Interviewer: How does a nanobody grip a surface of strands where greasy side chains lie among hydroxyls and carboxylates, which are costly to bury without partners? Our target is a translation elongation factor EFTu-like domain-containing protein.

Target: MPELLVGTVSDYFAHPGVAGIDLIDQLKVGDTIRIEGHTTDFEQEVNSIQINHANLTEAKAGDSVGIRVCDRVRPGDMVYKVT

Starting nanobody: EVQLVESGGGLVQPGGSLRLSCAASGFSFSGSPFIHWVRRAPGKGEELVARIHPIVGVTYYADSVKGRFTISADISKNTAYLQMNSLRVEDTAVYYCARLRWGFIDDHFVLVESHWGQGTLVTVSS

A model of the two together, with the target as the first chain:
């Protein structure tokens, strides 16, 4: 399955279930992502993207964004877009 | 406590080169933070010059410096660099390296801290 590296996890906020992600490529609401690390390997749909006080439908390379995740992630985990 | 210390500035003639360093402490580049070089010219606002993702190595450059400047990072030394070639008078500025920290406060993913060094002056003059 083709995958494009789009970012890395910078932080995880357990109570809201939100990952901070530093993007190196474009990501949109509706994309399927796989988050992979030493203890992490799962896929999910991107249902929300937040930066500061704005909810976005699309984020670009260089953005640091908050994304709800369905499972725990760790700083340094790789984020791939499934294409 | 987080610190960023810029060095390597100075006076140089047009067409010359300088290499700036940004030594970081109190946080690790291995934690996936973007590192930025930003400059302030006299009487002007801030301009993002370059950014690097230290782990993946992906970079960004402002159009004004593309092809002349190269950002790099050495994770083992916790240090970022800006190689500046073919310098022009308009590159005269104080250069800062910067790190942004994001958090989740009151249901918002927001910028919670900006860490900047003291800056290093680059003067390009004949």
């Amino acid at each position: 399955m083709p995958e494009l590296l789009v970012g890395t996890v910078s932080d995880y906020f357990a109570h809201p279930g939100v990952a901070g992600i530093d993007l190196i490529d474009q990501l949109k609401v509706g994309d399927t992502i796989r988050i992979e690390g030493h203890t992490t390997d799962f896929e999910q749909e991107v249902n929300s993207i937040q930066i500061n006080h704005a909810n976005l439908t699309e984020a670009k390379a260089g953005d640091s964004v908050g994304i709800r995740v369905c499972d725990r992630v760790r700083p340094g985990d790789m984020v791939y877009k499934v294409t | 406590e987080v610190q960023l210390v810029e060095s390597g500035g100075g006076l140089v003639q047009p067409g010359g080169s300088l290499r700036l360093s940004c030594a970081a402490s109190g946080f690790s580049f291995s934690g996936s933070p973007f590192i930025h070089w930003v400059r302030r010219a006299p009487g002007k606002g801030e301009e993002l010059v370059a950014r690097i993702h230290p782990i993946v190595g992906v970079t960004y450059y402002a159009d004004s410096v593309k092809g002349r400047f190269t950002i790099s990072a050495d994770i083992s030394k916790n240090t970022a660099y800006l190689q500046m070639n073919s310098l022009r008078v308009e590159d005269t500025a104080v250069y800062y390296c910067a790190r942004l920290r994001w958090g989740f406060i009151d249901d918002h993913f927001v910028l919670v801290e900006s860490h900047w060094g003291q800056g290093t002056l680059v003067t390009v003059s004949s």

Designer: Structures and edit outcomes alike come from prediction, not measurement. Numbering is sequential along each chain, rather than by antibody convention. Residues are the binder's unless marked as the target's, and each round edits the template, the best design so far.

Interviewer: Ile55 in CDR2 grazes target Met78; Phe104 in CDR3 rests on target Phe13, Pro16 and Val18. What is expected of p.Ile55Glu with p.Phe104Tyr?

Designer: Probably diminished binding. No reliable pose emerges, so contacts cannot explain why.

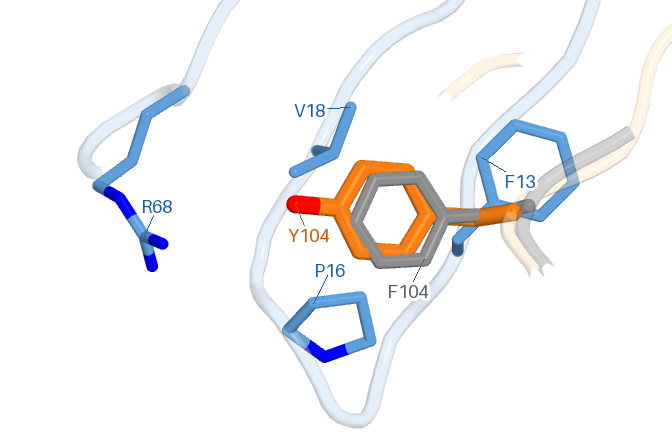
Edit p.Phe104Tyr near target Phe13, Pro16 and Val18, with the old side chain gray, the new orange and the target blue. These views use one predicted model apiece and draw its polar contacts as dashes; the text counts only contacts that most of the models share.

Interviewer: His108 in CDR3 leans on target His53. How would you categorise p.His108Ser?

Designer: Affinity-enhancing, by prediction, and kept. Serine retains the contact and hydrogen-bonds to that residue's backbone, perhaps outweighing Trp102's lost bond to target Ser64.

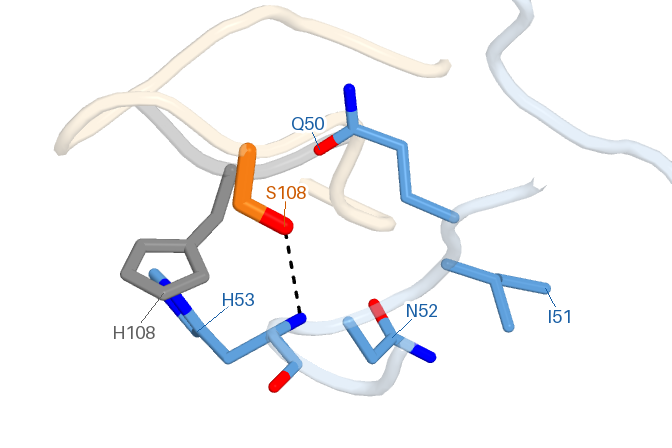
Edit p.His108Ser near target Asn52 and His53.

Interviewer: Phe34 in CDR1 covers target Asp22 and Gly62; Val110 in CDR3 meets target Asn52 and His53. Would p.Phe34Tyr with p.Val110Gly impair recognition?

Designer: Yes, severely, in the prediction, leaving no trustworthy pose. The hydroxyl may not fit, or glycine may loosen the loop.

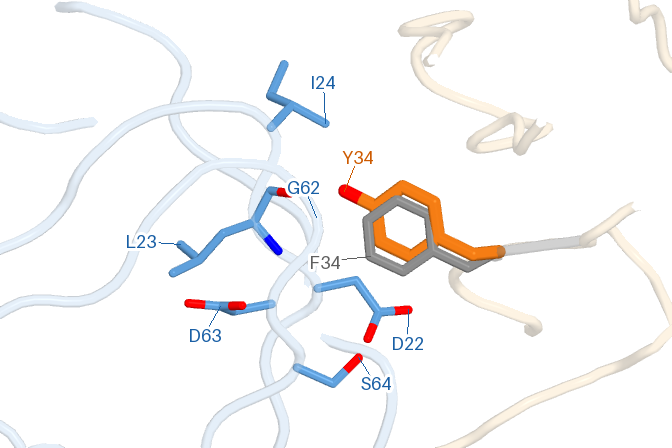
Edit p.Phe34Tyr, overlaid on the earlier pose, near target Asp22 and Gly62.

Interviewer: Gly31 in CDR1 brushes target Ser10; Phe109 lies against target Phe13, Gly20 and Ser64 through Gly66. Does p.Gly31Thr with p.Phe109Tyr make a stronger or weaker candidate?

Designer: Stronger, as modelled, and both stay. Thr31 reaches target Pro75, and Tyr109 hydrogen-bonds to target Asp11 while preserving the ring's packing. Either edit could be responsible.

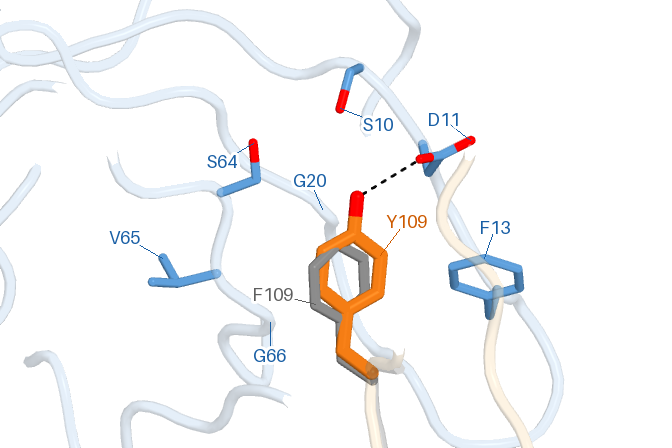
Edit p.Phe109Tyr near target Asp11, Phe13 and Gly20.

Interviewer: Val56 touches target Leu5 and Ile24, Trp102 target Ile51 and Ser64, and Phe104 its hydrophobic patch. Do p.Val56Phe, p.Trp102Tyr and p.Phe104Tyr together gain affinity?

Designer: No, predicted affinity falls. Both tyrosines keep the old partners and Phe56 adds target Thr8 and Met78, but binder His53 stops packing against target Thr8 and Asp22. Phe56 may crowd it.

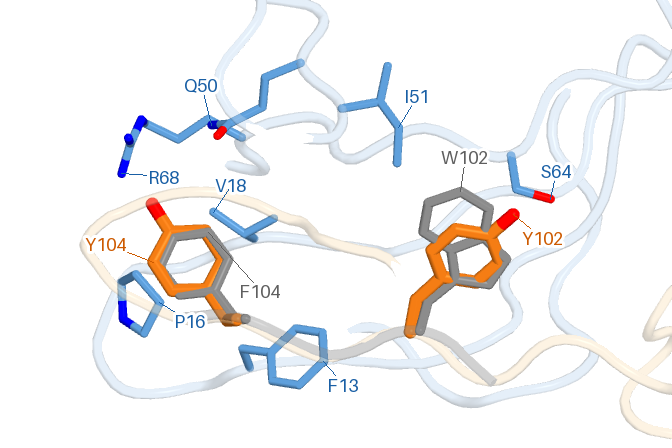
Edits p.Phe104Tyr and p.Trp102Tyr near target Phe13 and Ile51.

Interviewer: What is expected of p.Phe104Tyr alone, at target Phe13, Pro16 and Val18?

Designer: Probably unchanged binding, so the template stands. The ring keeps those partners, suggesting that its companion edits caused the earlier losses.

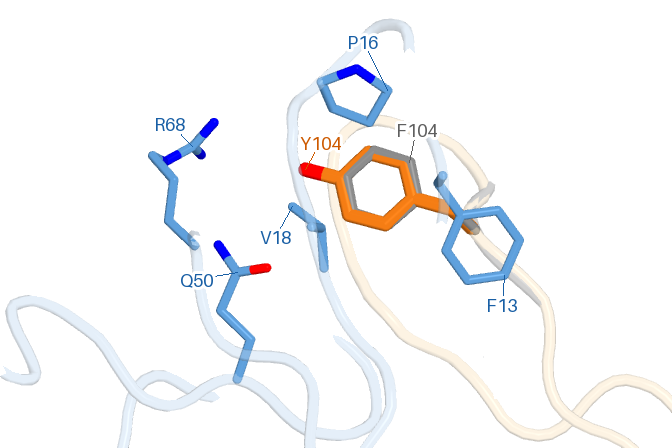
Edit p.Phe104Tyr near target Phe13, Pro16 and Val18.

Interviewer: Ser32 skims target Asp22, and Val110 sits against target Asn52 and His53. How would you categorise p.Ser32Asn with p.Val110Thr?

Designer: Strongly affinity-reducing, by prediction. Asn32 finds no steady partner, Thr110 hardly reaches the old ones, and the binder shifts, breaking its His53 hydrogen bond to target Thr8. Extra bulk at 32 or polarity at 110 could be the cause.

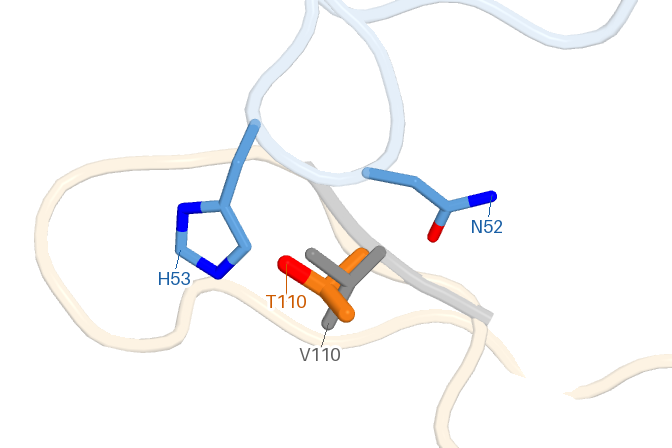
Edit p.Val110Thr near target Asn52 and His53.

Interviewer: Ser108 bonds to target His53's backbone, and Tyr109 to target Asp11. Is it true that p.Ser108Asp with p.Tyr109Phe impairs recognition?

Designer: True, as modelled. Phe109 still packs but cannot bond to target Asp11, and Asp108 bonds to target His53 without holding its backbone. That backbone link may be what counts.

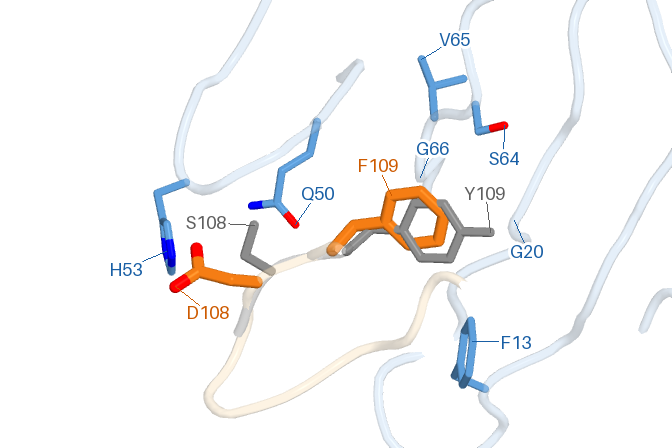
Edits p.Tyr109Phe and p.Ser108Asp near target Phe13 and His53.

Interviewer: Trp102 lies on target Ile51 and Ser64, while Asp106 just reaches target His53. Stronger or weaker with p.Trp102Phe and p.Asp106Gly?

Designer: Predicted stronger, and both carry forward. Phe102 keeps both partners, Gly106 has no lasting contact, and Tyr109 switches its hydrogen bond from target Asp11 to Ser10 while gaining target Ile51. A smaller ring or a more flexible backbone may let CDR3 settle.

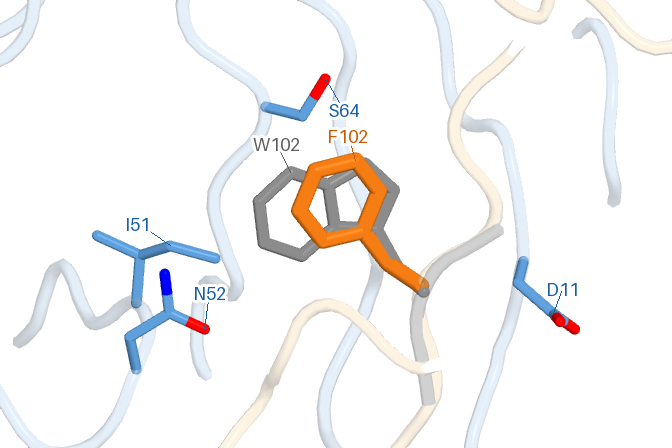
Edit p.Trp102Phe near target Ile51 and Ser64.

Interviewer: Arg51 in CDR2 contacts target Gly62, Phe102 target Ile51, and Phe104 the patch around target Phe13. Do p.Arg51His, p.Phe102Tyr and p.Phe104Tyr gain affinity?

Designer: No, computed affinity drops sharply. The tyrosines retain their contacts, but His51 scarcely reaches target Gly62. Losing arginine's length or charge, or burying a hydroxyl at 102, might explain it.

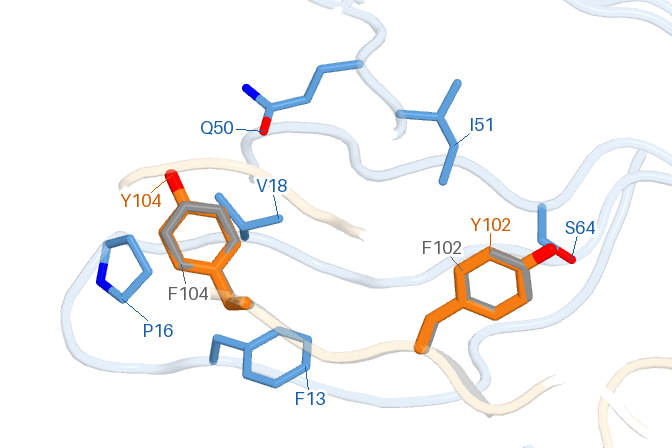
Edits p.Phe104Tyr and p.Phe102Tyr near target Phe13 and Ile51.

Interviewer: Pro33 grazes target Asp22; binder His53 bonds to target Thr8 and packs against it and target Ile24. What is expected of p.Pro33His with p.His53Thr?

Designer: Probably much diminished binding. His33 finds target Pro75, Thr53 keeps the bond without the packing, and the pose moves. The histidine ring at 53 may help seat the binder.

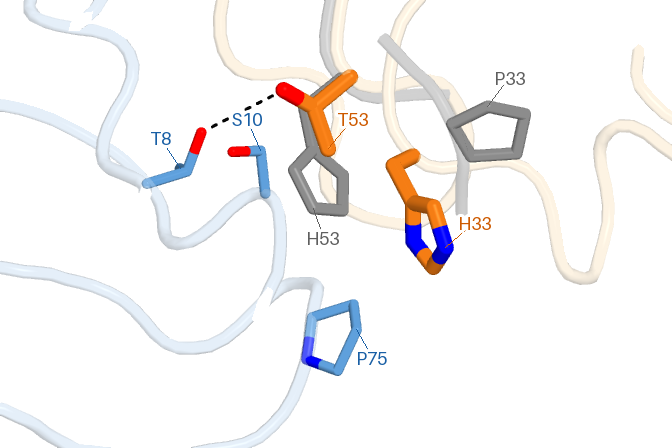
Edits p.His53Thr and p.Pro33His near target Thr8 and Pro75, with the old binder overlaid on the new pose.

Interviewer: Phe34 covers target Asp22 and Gly62, Val58 touches target Ile24, and Ser108 holds target His53's backbone. How would you categorise p.Phe34Lys, p.Val58Leu and p.Ser108Ile together?

Designer: Affinity-reducing, as computed. Lys34 forms a salt bridge with target Asp22, Leu58 adds target Gly7 and Thr8, and Ile108 packs without the backbone bond. The binder shifts, and its His53 loses its bond to target Thr8. The new contacts apparently cannot repay the lost ones.

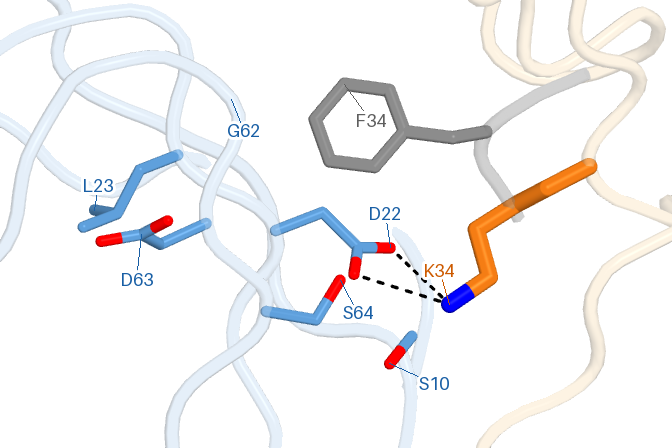
Edit p.Phe34Lys near target Asp22 and Gly62.

Interviewer: Phe104 rests on target Phe13, Pro16 and Val18, and Ile105 brushes target His53. Would p.Phe104Tyr with p.Ile105Ser impair recognition?

Designer: No, predicted recognition improves, and both join the template. Their contacts are unchanged, while Tyr109's bond returns to target Asp11. That explains little, though serine may suit a largely exposed position better than isoleucine.

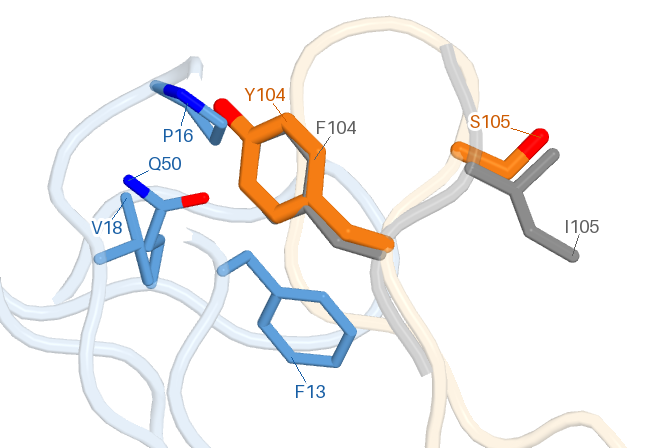
Edits p.Phe104Tyr and p.Ile105Ser near target Phe13, Pro16 and Val18.

Interviewer: Pro54 in CDR2 has no consistent target contact. Does p.Pro54Ala make a stronger or weaker candidate?

Designer: Far weaker, by prediction. Alanine has no steady partner either, but the pose changes: binder His53 leaves target Thr8, and Phe34 leaves target Gly62. Proline's rigidity may brace the loop in this template.

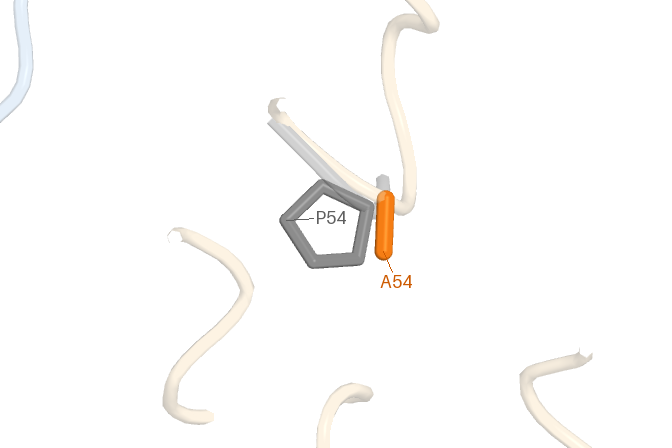
Edit p.Pro54Ala, with the old binder overlaid on the new pose.

Interviewer: Pro33 skims target Asp22, Pro54 lacks a partner, and Ile55 lightly touches target Thr8 and Met78. Do p.Pro33Val, p.Pro54Ala and p.Ile55Arg gain affinity?

Designer: Yes, modelled affinity improves, and all three stay. Val33, with a backbone NH that proline lacks, bonds to target Asp22. Arg55 bonds to target Gly76's backbone and lies along target Met78, while Ser32 gains a bond to target Thr8's backbone. These anchors may make proline's bracing unnecessary.

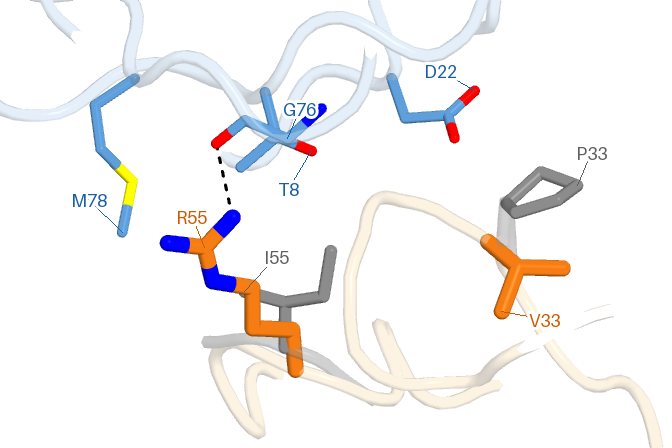
Edits p.Ile55Arg and p.Pro33Val near target Asp22, Gly76 and Met78.

Interviewer: Thr31 sits on target Pro75, and Ser108 bonds to target His53's backbone. What is expected of p.Thr31Arg with p.Ser108His?

Designer: Probably greatly diminished binding. Arg31 has no stable contact, His108 packs without the hydrogen bond, and Val33 loses its bond to target Asp22. Either site may need a small side chain.

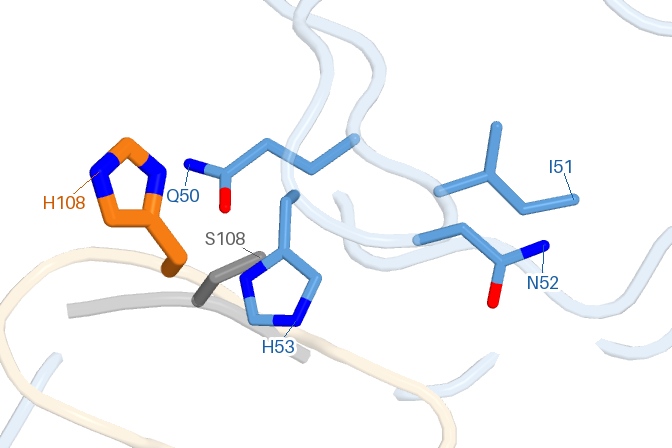
Edit p.Ser108His near target Asn52 and His53.

Interviewer: Tyr109 now bonds to target Ser10 and Asp11, its ring against target Phe13, Gly20 and their neighbours. How would you categorise p.Tyr109Phe alone?

Designer: Affinity-neutral, by prediction, so tyrosine remains. Phenylalanine keeps most of the packing and the backbone-mediated bonds to target Gln50 and Asn52. The hydroxyl's bonds may only repay the cost of shedding water.

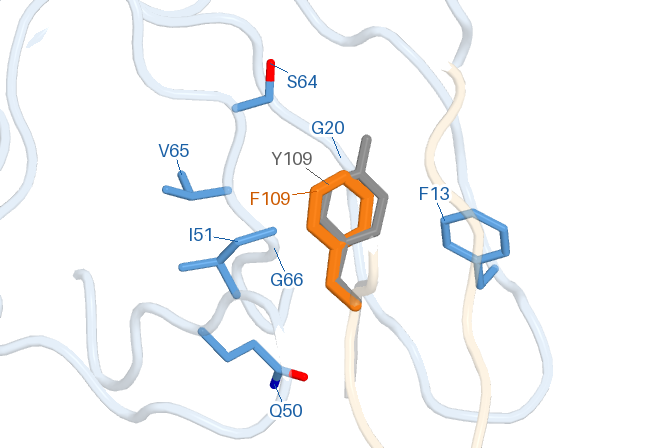
Edit p.Tyr109Phe near target Phe13, Gly20 and Ile51.

Interviewer: Which design comes out best overall?

Designer: This one, with a confidently modelled interface and far better predicted binding than the start: EVQLVESGGGLVQPGGSLRLSCAASGFSFSTSVFIHWVRRAPGKGEELVARIHARVGVTYYADSVKGRFTISADISKNTAYLQMNSLRVEDTAVYYCARLRFGYSGDSYVLVESHWGQGTLVTVSS

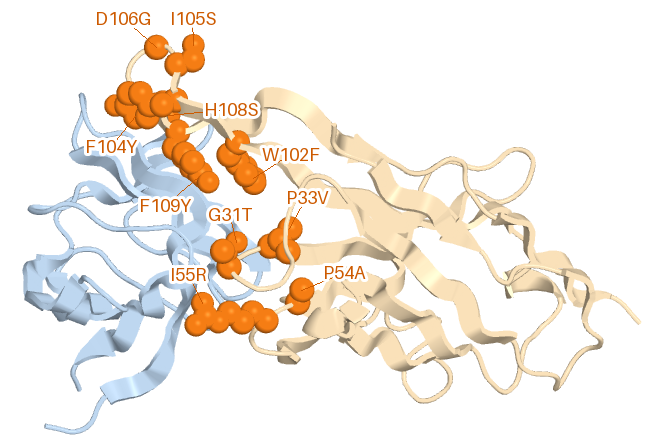
The final complex, with the target pale blue, the binder pale orange and side chains that differ from the start as orange spheres.

Interviewer: So what does this target want from a binder?

Designer: In CDR3, the predictions favor aromatic rings: phenylalanine at 102 against target Ile51, and phenylalanine or tyrosine at 104 and 109 around target Phe13. They favor serine at 108 for target His53's backbone, valine at 110, and backbone bonds from 109 and 111 to target Asn52.

In CDR1 and CDR2, they favor compact Thr31 and Ser32, a free backbone NH at 33 for target Asp22, and Phe34 and Arg51 over target Gly62. Binder His53 holds target Thr8, Arg55 reaches target Gly76, and valines at 56 and 58 cover target Leu5 and Ile24. Most of these preferences come from combined edits, so individual credit is uncertain.

They disfavor bulk at 108, removing Pro54 without new anchors nearby, and contacts gained by shifting the pose, even a salt bridge.